Scientist: The target is a phosphotransferase from Piscirickettsiaceae, or possibly one domain of it: MNDMLFDFDTVHRLIPHSDKMCLWEAVTAFDDDSVQCRTTRHLDPNHPLKRDGRLSKLHLIEFGAQTIAIHGGLKAQAGAENTASPSSKTPRPGYLASVKNITFGDFDPQTTVLTGQATQLMADDASKLYQFELQDQNGQTVCSGRALVIHPED

The starting minibinder is: MKLIIYVAYKDGKPKIFLIFETEEGLRIYIDINIKDEKEFEELINDIKNSDFDYEFASDSDFKLLQ

The predicted pose of the binder on its target:
């Protein structure tokens, strides 16, 4: 059964990082308020975030940030392709201003899969508030947090 | 990238505040809830063993960074 909505080539184009720093390999669900992502890339022994063969749980914050960036990128792409209700403004770039209330669960860096979700809780012209959550292969939460994305004026 | 670390206790539990300052001068404010002393030590050791250019802040430094 294929659960992939968007593959790595698509995810990579949405993230302003090199191929090596694109943490997620697939989007498995997407709608106006949320996105779900999946990866096994953390298992690569040459992963750029590993030190001495270990992936610190601090880097889960970046996984969360990238789920949010993917949601924003997909919304921008969907808006450009769907003109039934066009926006009055061109989307502005988003900058991560804060990630707060971060809580870690038990994290085994050798988990066979990481999944992540970002849910947009609020949005206005200047900012968006997201909740993110990441799970291991057993669906147990390894990291959660709340992030504020700002869209500064030109 | 510069990392500034401030440690506080709230309701008897440690809390780590991080401020990442990008080369462009943008600041990303991060706070982490810590469940116990073992997790606190683990996270601090991970930062110390990282490639981050870090420093610990005083209360007055923290106010200025907010």
């Amino acid at each position: 059964m294929n659960d992939m909505l968007f593959d790595f080539d698509t995810v990579h184009r949405l993230i302003p990082h090199s191929d090596k720093m694109c943490l997620w390999e697939a989007v498995t669900a997407f709608d106006d308020d949320s996105v779900q992502c999946r990866t096994t890339r953390h298992l690569d022994p040459n992963h750029p975030l590993k030190r001495d063969g270990r992936l610190s749980k601090l880097h889960l914050i970046e996984f969360g940030a990238q789920t949010i960036a993917i949601h924003g990128g997909l919304k921008a792409q969907a808006g450009a392709e769907n003109t039934a209700s066009p926006s009055s403004k061109t989307p502005r770039p988003g900058y991560l201003a804060s990630v707060k209330n971060i809580t870690f669960g038990d994290f085994d860096p050798q988990t066979t899969v990481l999944t992540g979700q970002a849910t947009q809780l609020m949005a206005d012209d200047a900012s968006k508030l997201y909740q993110f959550e990441l799970q291991d292969q057993n669906g147990q939460t390894v990291c959660s947090g709340r992030a504020l994305v700002i869209h500064p004026e030109d | 990238m510069k990392l500034i670390i401030y440690v506080a206790y709230k309701d008897g539990k440690p809390k780590i505040f991080l401020i990442f300052e990008t080369e462009e001068g943008l600041r990303i404010y991060i706070d982490i809830n810590i469940k116990d002393e073992k997790e606190f030590e683990e996270l601090i050791n991970d930062i110390k063993n990282s490639d981050f250019d870090y420093e610990f802040a005083s209360d007055s430094d923290f106010k200025l960074l907010q």

All structures and effects here are computed predictions, not experimental measurements.

What does D31M/E39D do to the binder?

Colleague: D31, on strand 3, pairs its backbone with target V99 and I102, lies against K100 and hydrogen-bonds to the N101 backbone. E39, on helix 1, rests on target K57 and forms a salt bridge with it. The mutant is predicted to bind more weakly. M31 keeps the strand pairing but loses the side-chain hydrogen bond, while the shorter D39 keeps the bridge without the packing. Either loss could matter, and the starting design remains our template.

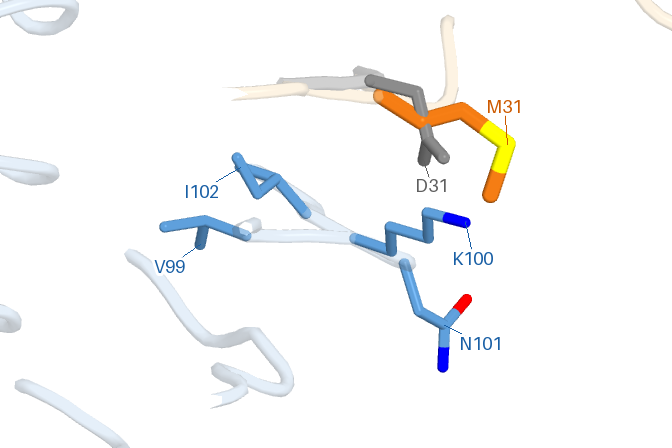
D31M beside target V99 to I102, with the old side chain gray, the new one orange and target residues blue. Throughout, dashed lines are the polar contacts of just the one model drawn; the discussion ignores those that don't recur across predictions.

Scientist: And Y29F/D31E?

Colleague: Y29, also on strand 3, pairs its backbone with target A97 and V99, and D31 sits by target K100. The modelled interface improves, making this the template. The pairing persists, though E31 lacks the hydrogen bond to target N101 here. A longer acid might suit the nearby lysine, but the contacts don't explain the gain.

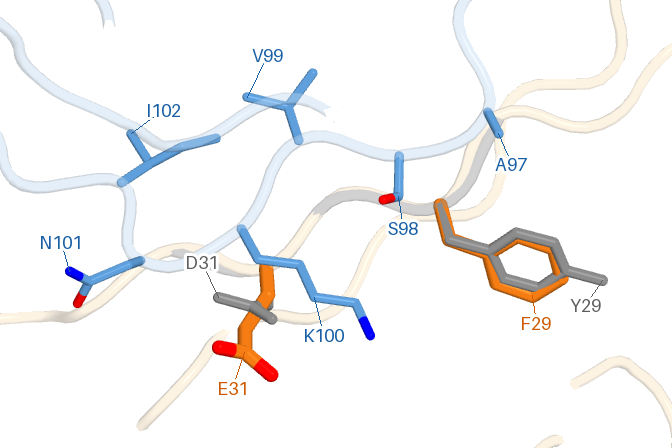
Y29F/D31E along target A97 to I102.

Scientist: What about F29S/N33S?

Colleague: F29 pairs with the target strand, and N33 hydrogen-bonds to target N101 and T103 while pairing with I102. This scores below the template. Both serines keep the backbone bonds, but S33 loses the links to N101 and T103, probably because it is too short. Removing the ring at 29 may cost something too.

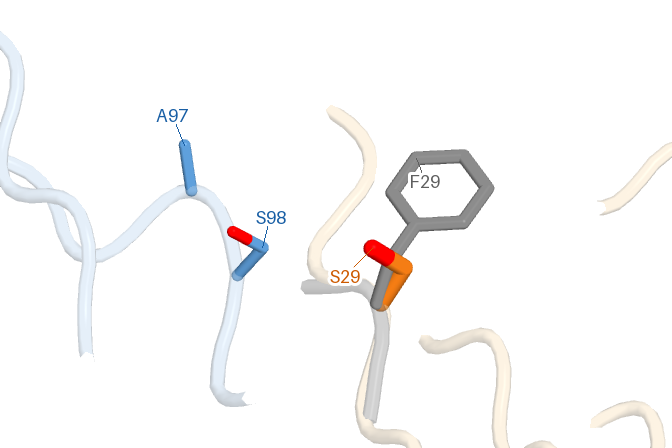
F29S near target A97 and S98.

Scientist: How does E42D/L43K fare on helix 1?

Colleague: E42 lies against target K57 in a salt bridge, and L43 nestles among target K57, L58 and F104. Predicted affinity is far lower, and no reliable binding position emerges. A lysine at 43 would bring positive charge into a greasy patch beside K57, and the shorter acid at 42 might reach less well.

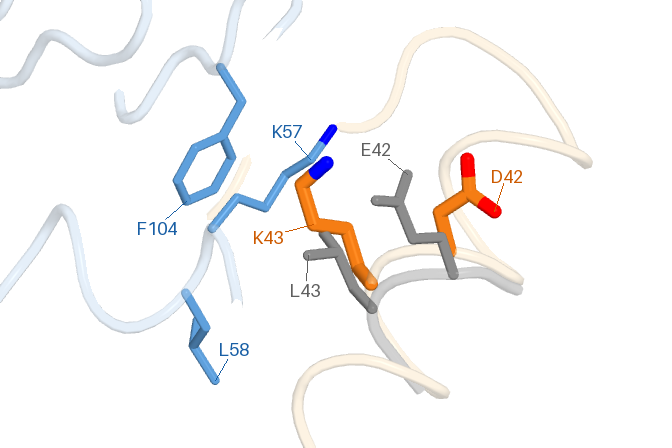
E42D/L43K near target K57, L58 and F104.

Scientist: Suppose we make I28L/N49D/S60E.

Colleague: I28, on strand 3, touches target L96. N49, on helix 1, only grazes target R51, and S60, on helix 2, has no lasting target contact. The mutant is predicted to bind more tightly and becomes the template. L28 spreads across target L96, A97 and S98, a backbone hydrogen bond links D49 with R51, and E60 stays clear. Leucine's branching may fit the strand better, though the changes share the credit.

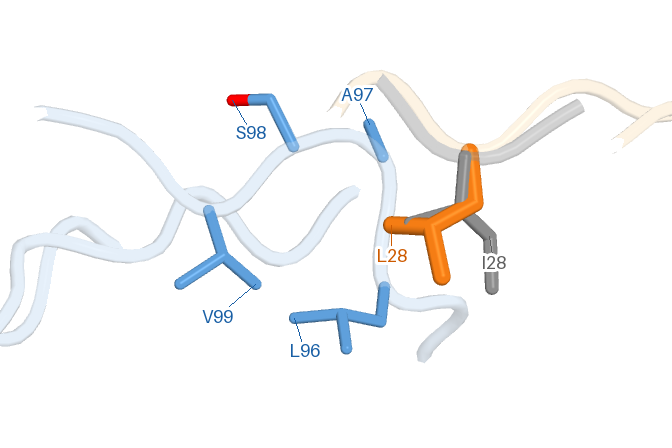
I28L against target L96 to V99.

Scientist: What happens with I30L/I32F/D46K?

Colleague: On strand 3, I30 just brushes target I61, V99 and I102, while I32 sits on I102 and F104. On helix 1, D46 forms a salt bridge with target R54 and a hydrogen bond with S56. The modelled interface deteriorates sharply, leaving no dependable arrangement to inspect. Plausibly the ring crowds position 32, or K46 repels R54. The template stays.

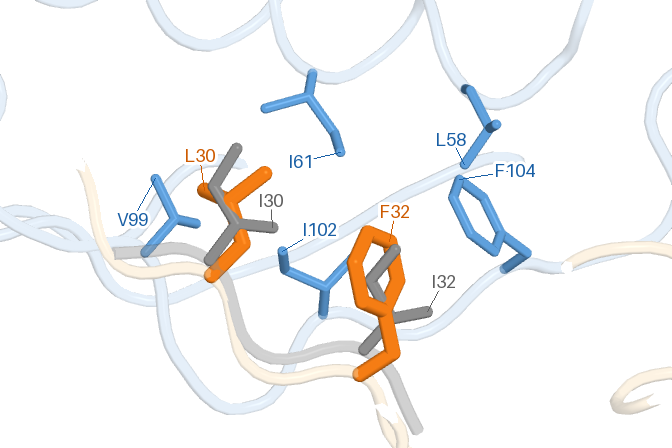
I30L/I32F near target L58, I61, V99, I102 and F104.

Scientist: And E24K/E39L?

Colleague: E24 is in a loop with no consistent target contact, and E39 bridges to target K57. Predicted affinity is about the same, so neither change is kept. K24 also stays clear, while L39 gives up K57 and settles on target F104. Hydrophobic contact may make up for the lost salt bridge.

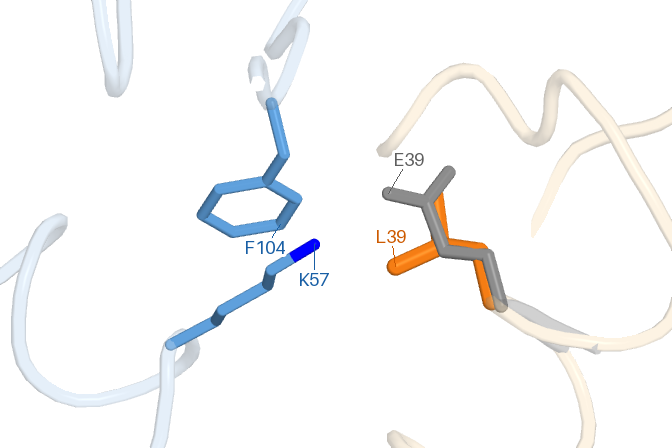
E39L with target K57 and F104.

Scientist: What if we combine them as E39L/D49N instead?

Colleague: That replaces the same partner of target K57, along with the aspartate by target R51. It scores level with the template, which we retain. L39 again finds target F104, and N49 preserves the backbone hydrogen bond with R51. Neither acid seems essential.

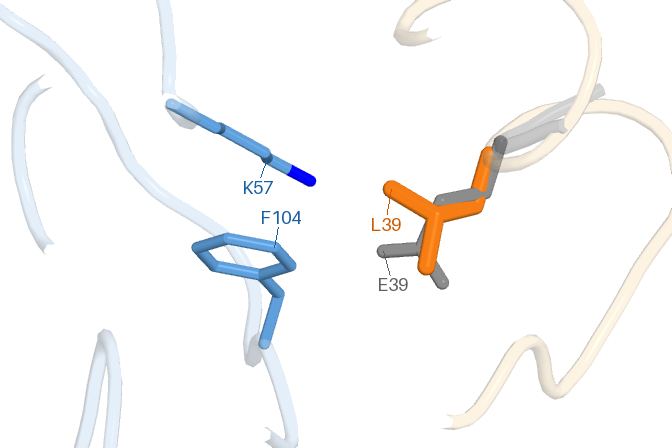
E39L beside target K57 and F104.

Scientist: How about F29A/I30L/L43F?

Colleague: In this template, F29 leans on target K100 as well as pairing with the strand. I30 skims target I61, V99 and I102, and L43 touches K57, L58 and F104. The combination is expected to hurt badly. L30 makes fuller contact with its neighbours, but A29 loses K100 and F43 loses K57. Those losses, or an awkward fit of the ring at 43, may outweigh the added packing.

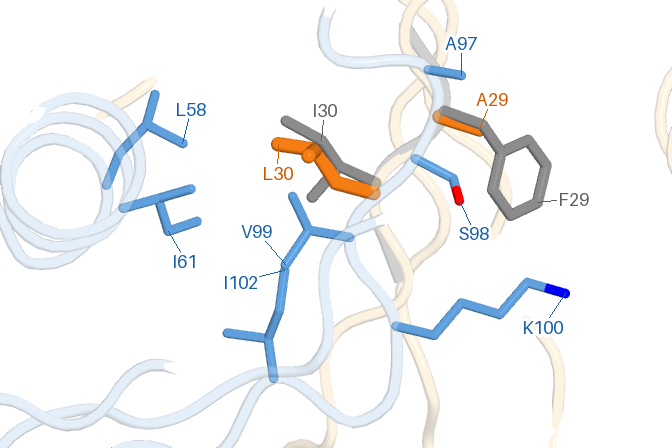
F29A/I30L near target L58, I61 and A97 to I102.

Scientist: What does E31K/N33I do?

Colleague: E31 lies along target K100 and, in the current template, hydrogen-bonds to the N101 backbone. N33 bonds to target N101 and T103. Predicted affinity is lower. K31 loses its bond to N101, I33 touches N101 and T103 without hydrogen-bonding to them, and binder F29 comes off K100. This stretch appears to prefer polar partners, and a lysine beside K100 may add repulsion.

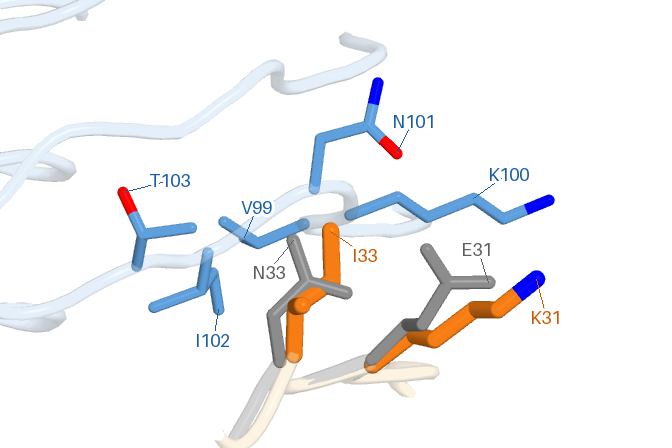
E31K/N33I along target V99 to T103.

Scientist: And two tyrosines, F29Y/E31Y?

Colleague: F29 and E31 both rest on target K100. The mutant is predicted to bind more weakly. Backbone pairing survives, but Y29 leaves K100, Y31 lacks the bond to target N101, and binder N33 loses its bond to T103. Two bulky rings on the same face of the strand may disturb these polar contacts.

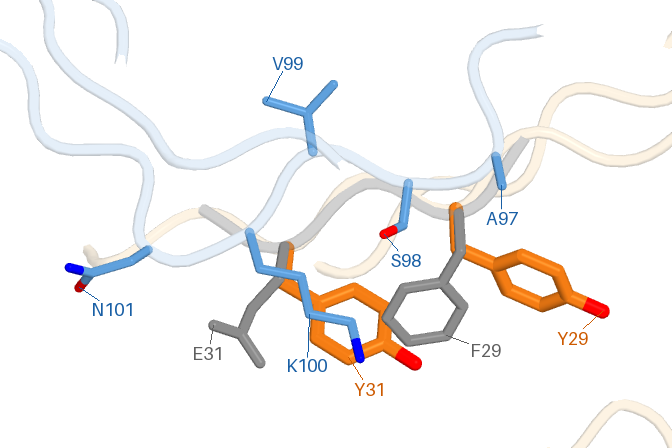
F29Y/E31Y beside target A97 to N101.

Scientist: What about F29Y/E39K?

Colleague: F29 touches target K100, and E39 is paired with target K57. This scores far below the template. Y29 loses K100, and K39 puts a like charge near K57. Salt bridges appear from K39 to target D106 and from E31 to K100, but the binder's side-chain bonds from E31 to N101 and N33 to T103 disappear. Since leucine is tolerated at 39, repulsion is a likelier problem than losing the original bridge.

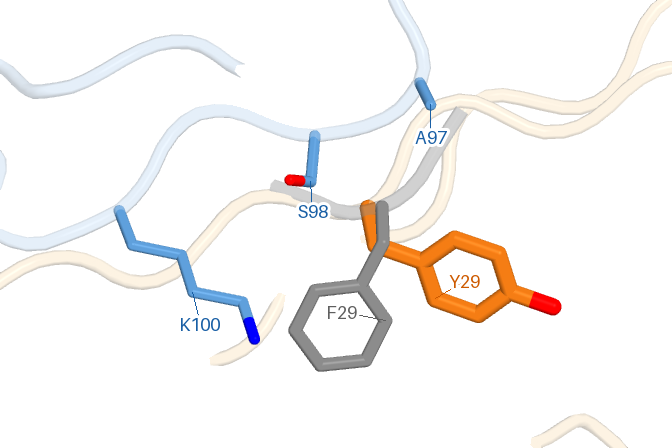
F29Y near target A97, S98 and K100.

Scientist: And F29Y/E31D, restoring the starting residues?

Colleague: F29 and E31 both contact target K100, with E31 also bonding to N101. The modelled interface is essentially unchanged, and the template stays. Y29 loses K100, but D31 keeps the glutamate's contacts. So this pair's earlier advantage may depend on the surrounding sequence. It also suggests that the preceding two mutants suffer more from Y31 and K39 than from Y29.

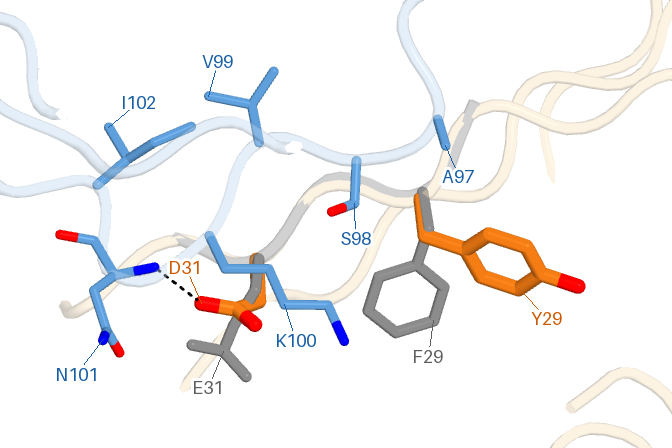
F29Y/E31D along target A97 to I102.

Scientist: How does L28Y/I30K come out?

Colleague: L28 covers target L96, A97 and S98, and I30 lightly meets I61, V99 and I102. Predicted affinity is much lower, with no trustworthy placement of the binder. Lysine would face hydrophobic side chains with nothing to offset its charge, and tyrosine may be too large at 28.

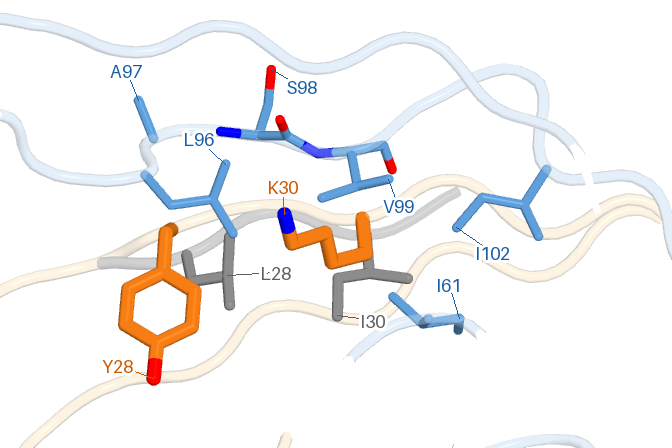
L28Y/I30K laid onto the earlier design's pose, near target I61, L96 to V99 and I102.

Scientist: Then what of I30L/E31L?

Colleague: I30 sits loosely by target I61, V99 and I102, while E31 contacts K100 and N101. The pair is expected to hurt. L30 fits against all of its hydrophobic neighbours, but L31 cannot make the side-chain bond to N101, and binder F29 shifts from K100 to S98. Neighbouring strand residues point in opposite directions, so leucine may suit one face and not the other.

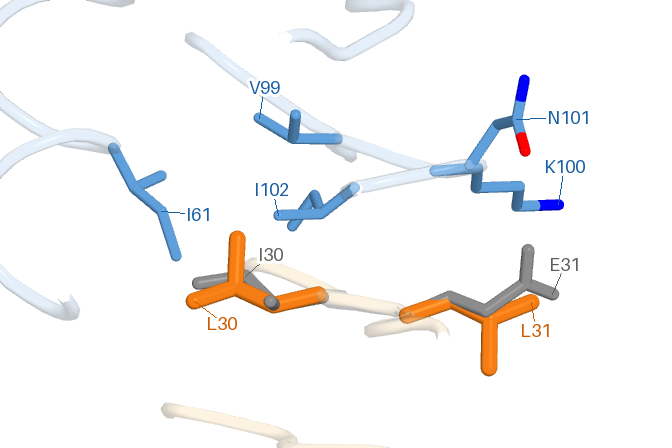
I30L/E31L near target I61 and V99 to I102.

Scientist: What happens with I30V/E31P/L43E?

Colleague: I30 barely reaches its target neighbours, E31 pairs with target V99 and I102, and L43 sits against K57, L58 and F104. The mutant is predicted to bind far more weakly, and its position is uncertain. Proline lacks the backbone NH needed for pairing, valine shortens an already loose side chain, and glutamate brings charge to a hydrophobic patch. Any of these could contribute.

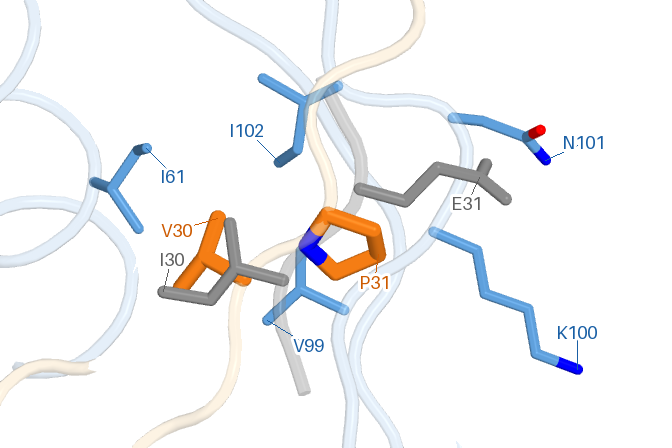
I30V/E31P near target I61 and V99 to I102.

Scientist: And L28E/I30K?

Colleague: L28 lies over target L96 to S98, and I30 points toward I61, V99 and I102. The modelled interface deteriorates greatly. The binder shifts, E28 only grazes target A97, and binder I47 loses target L58. K30 does reach I61 and I102, but burying its charge there is probably costly.

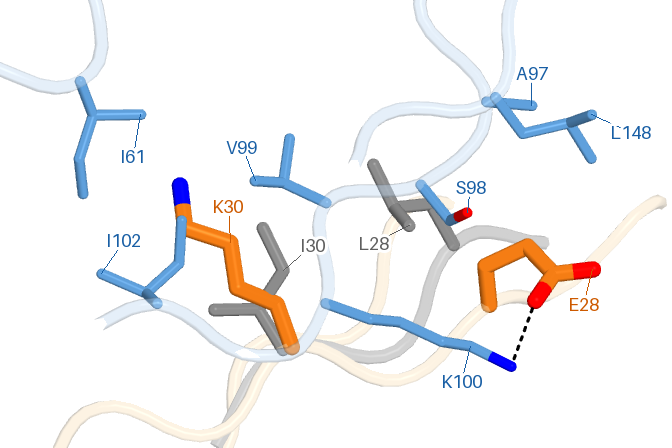
L28E/I30K with the old binder laid onto the new pose, near target I61, A97 to K100, I102 and L148.

Scientist: What does P14L/I30L do?

Colleague: P14, on strand 2, makes no sustained target contact, and I30 only skims target I61, V99 and I102. Predicted affinity is higher, and this becomes the template. L30 packs against those residues, binder F29 adds target S98, and E31 adds a backbone bond with N101. L14 stays off the target, though replacing proline could steady the binder's sheet. Leucine plausibly fills the space at 30 better, with its earlier appearances undone by the accompanying changes, but no mutant tests it alone.

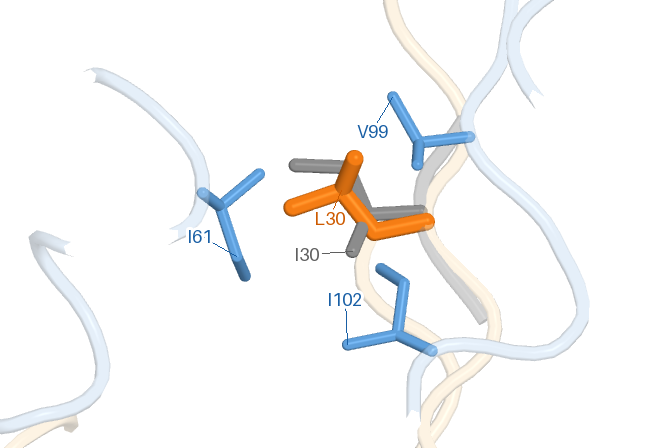
I30L against target I61, V99 and I102.

Scientist: Which design is best overall?

Colleague: That one, carrying P14L/I28L/Y29F/I30L/D31E/N49D/S60E. It has a confidently modelled interface and is predicted to bind far more tightly than the start.

Its sequence is: MKLIIYVAYKDGKLKIFLIFETEEGLRLFLEINIKDEKEFEELINDIKDSDFDYEFASDEDFKLLQ

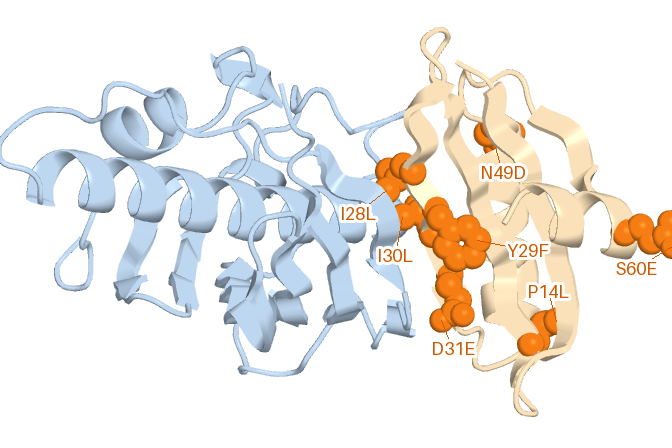
The final complex, with the target pale blue, the binder pale orange and side chains that differ from the start as orange spheres.

Scientist: So what does this target want from a binder?

Colleague: The predictions favor a strand whose backbone, at binder positions 29, 31 and 33, pairs with target A97 to I102. One face should be aliphatic: L28 against target L96 and S98, L30 against I61, V99 and I102, and I32 against I102 and F104. On the other, they favor an aromatic at 29, an acid at 31 beside target K100, and asparagine at 33 for N101 and T103.

Helix 1 supplies L43 and I47 for the patch around target L58, bordered by acids: E42 for target K57 and D46 for R54, with loop residue D51 meeting R51. Position 39 accepts glutamate or leucine.

Since the changes come in groups, the cautions are inferences. The predictions argue against proline in the pairing strand, charges or large rings at 28, 30, 32 and 43 where they were tried, nonacidic residues at 31, and lysines facing target R54, K57 or K100.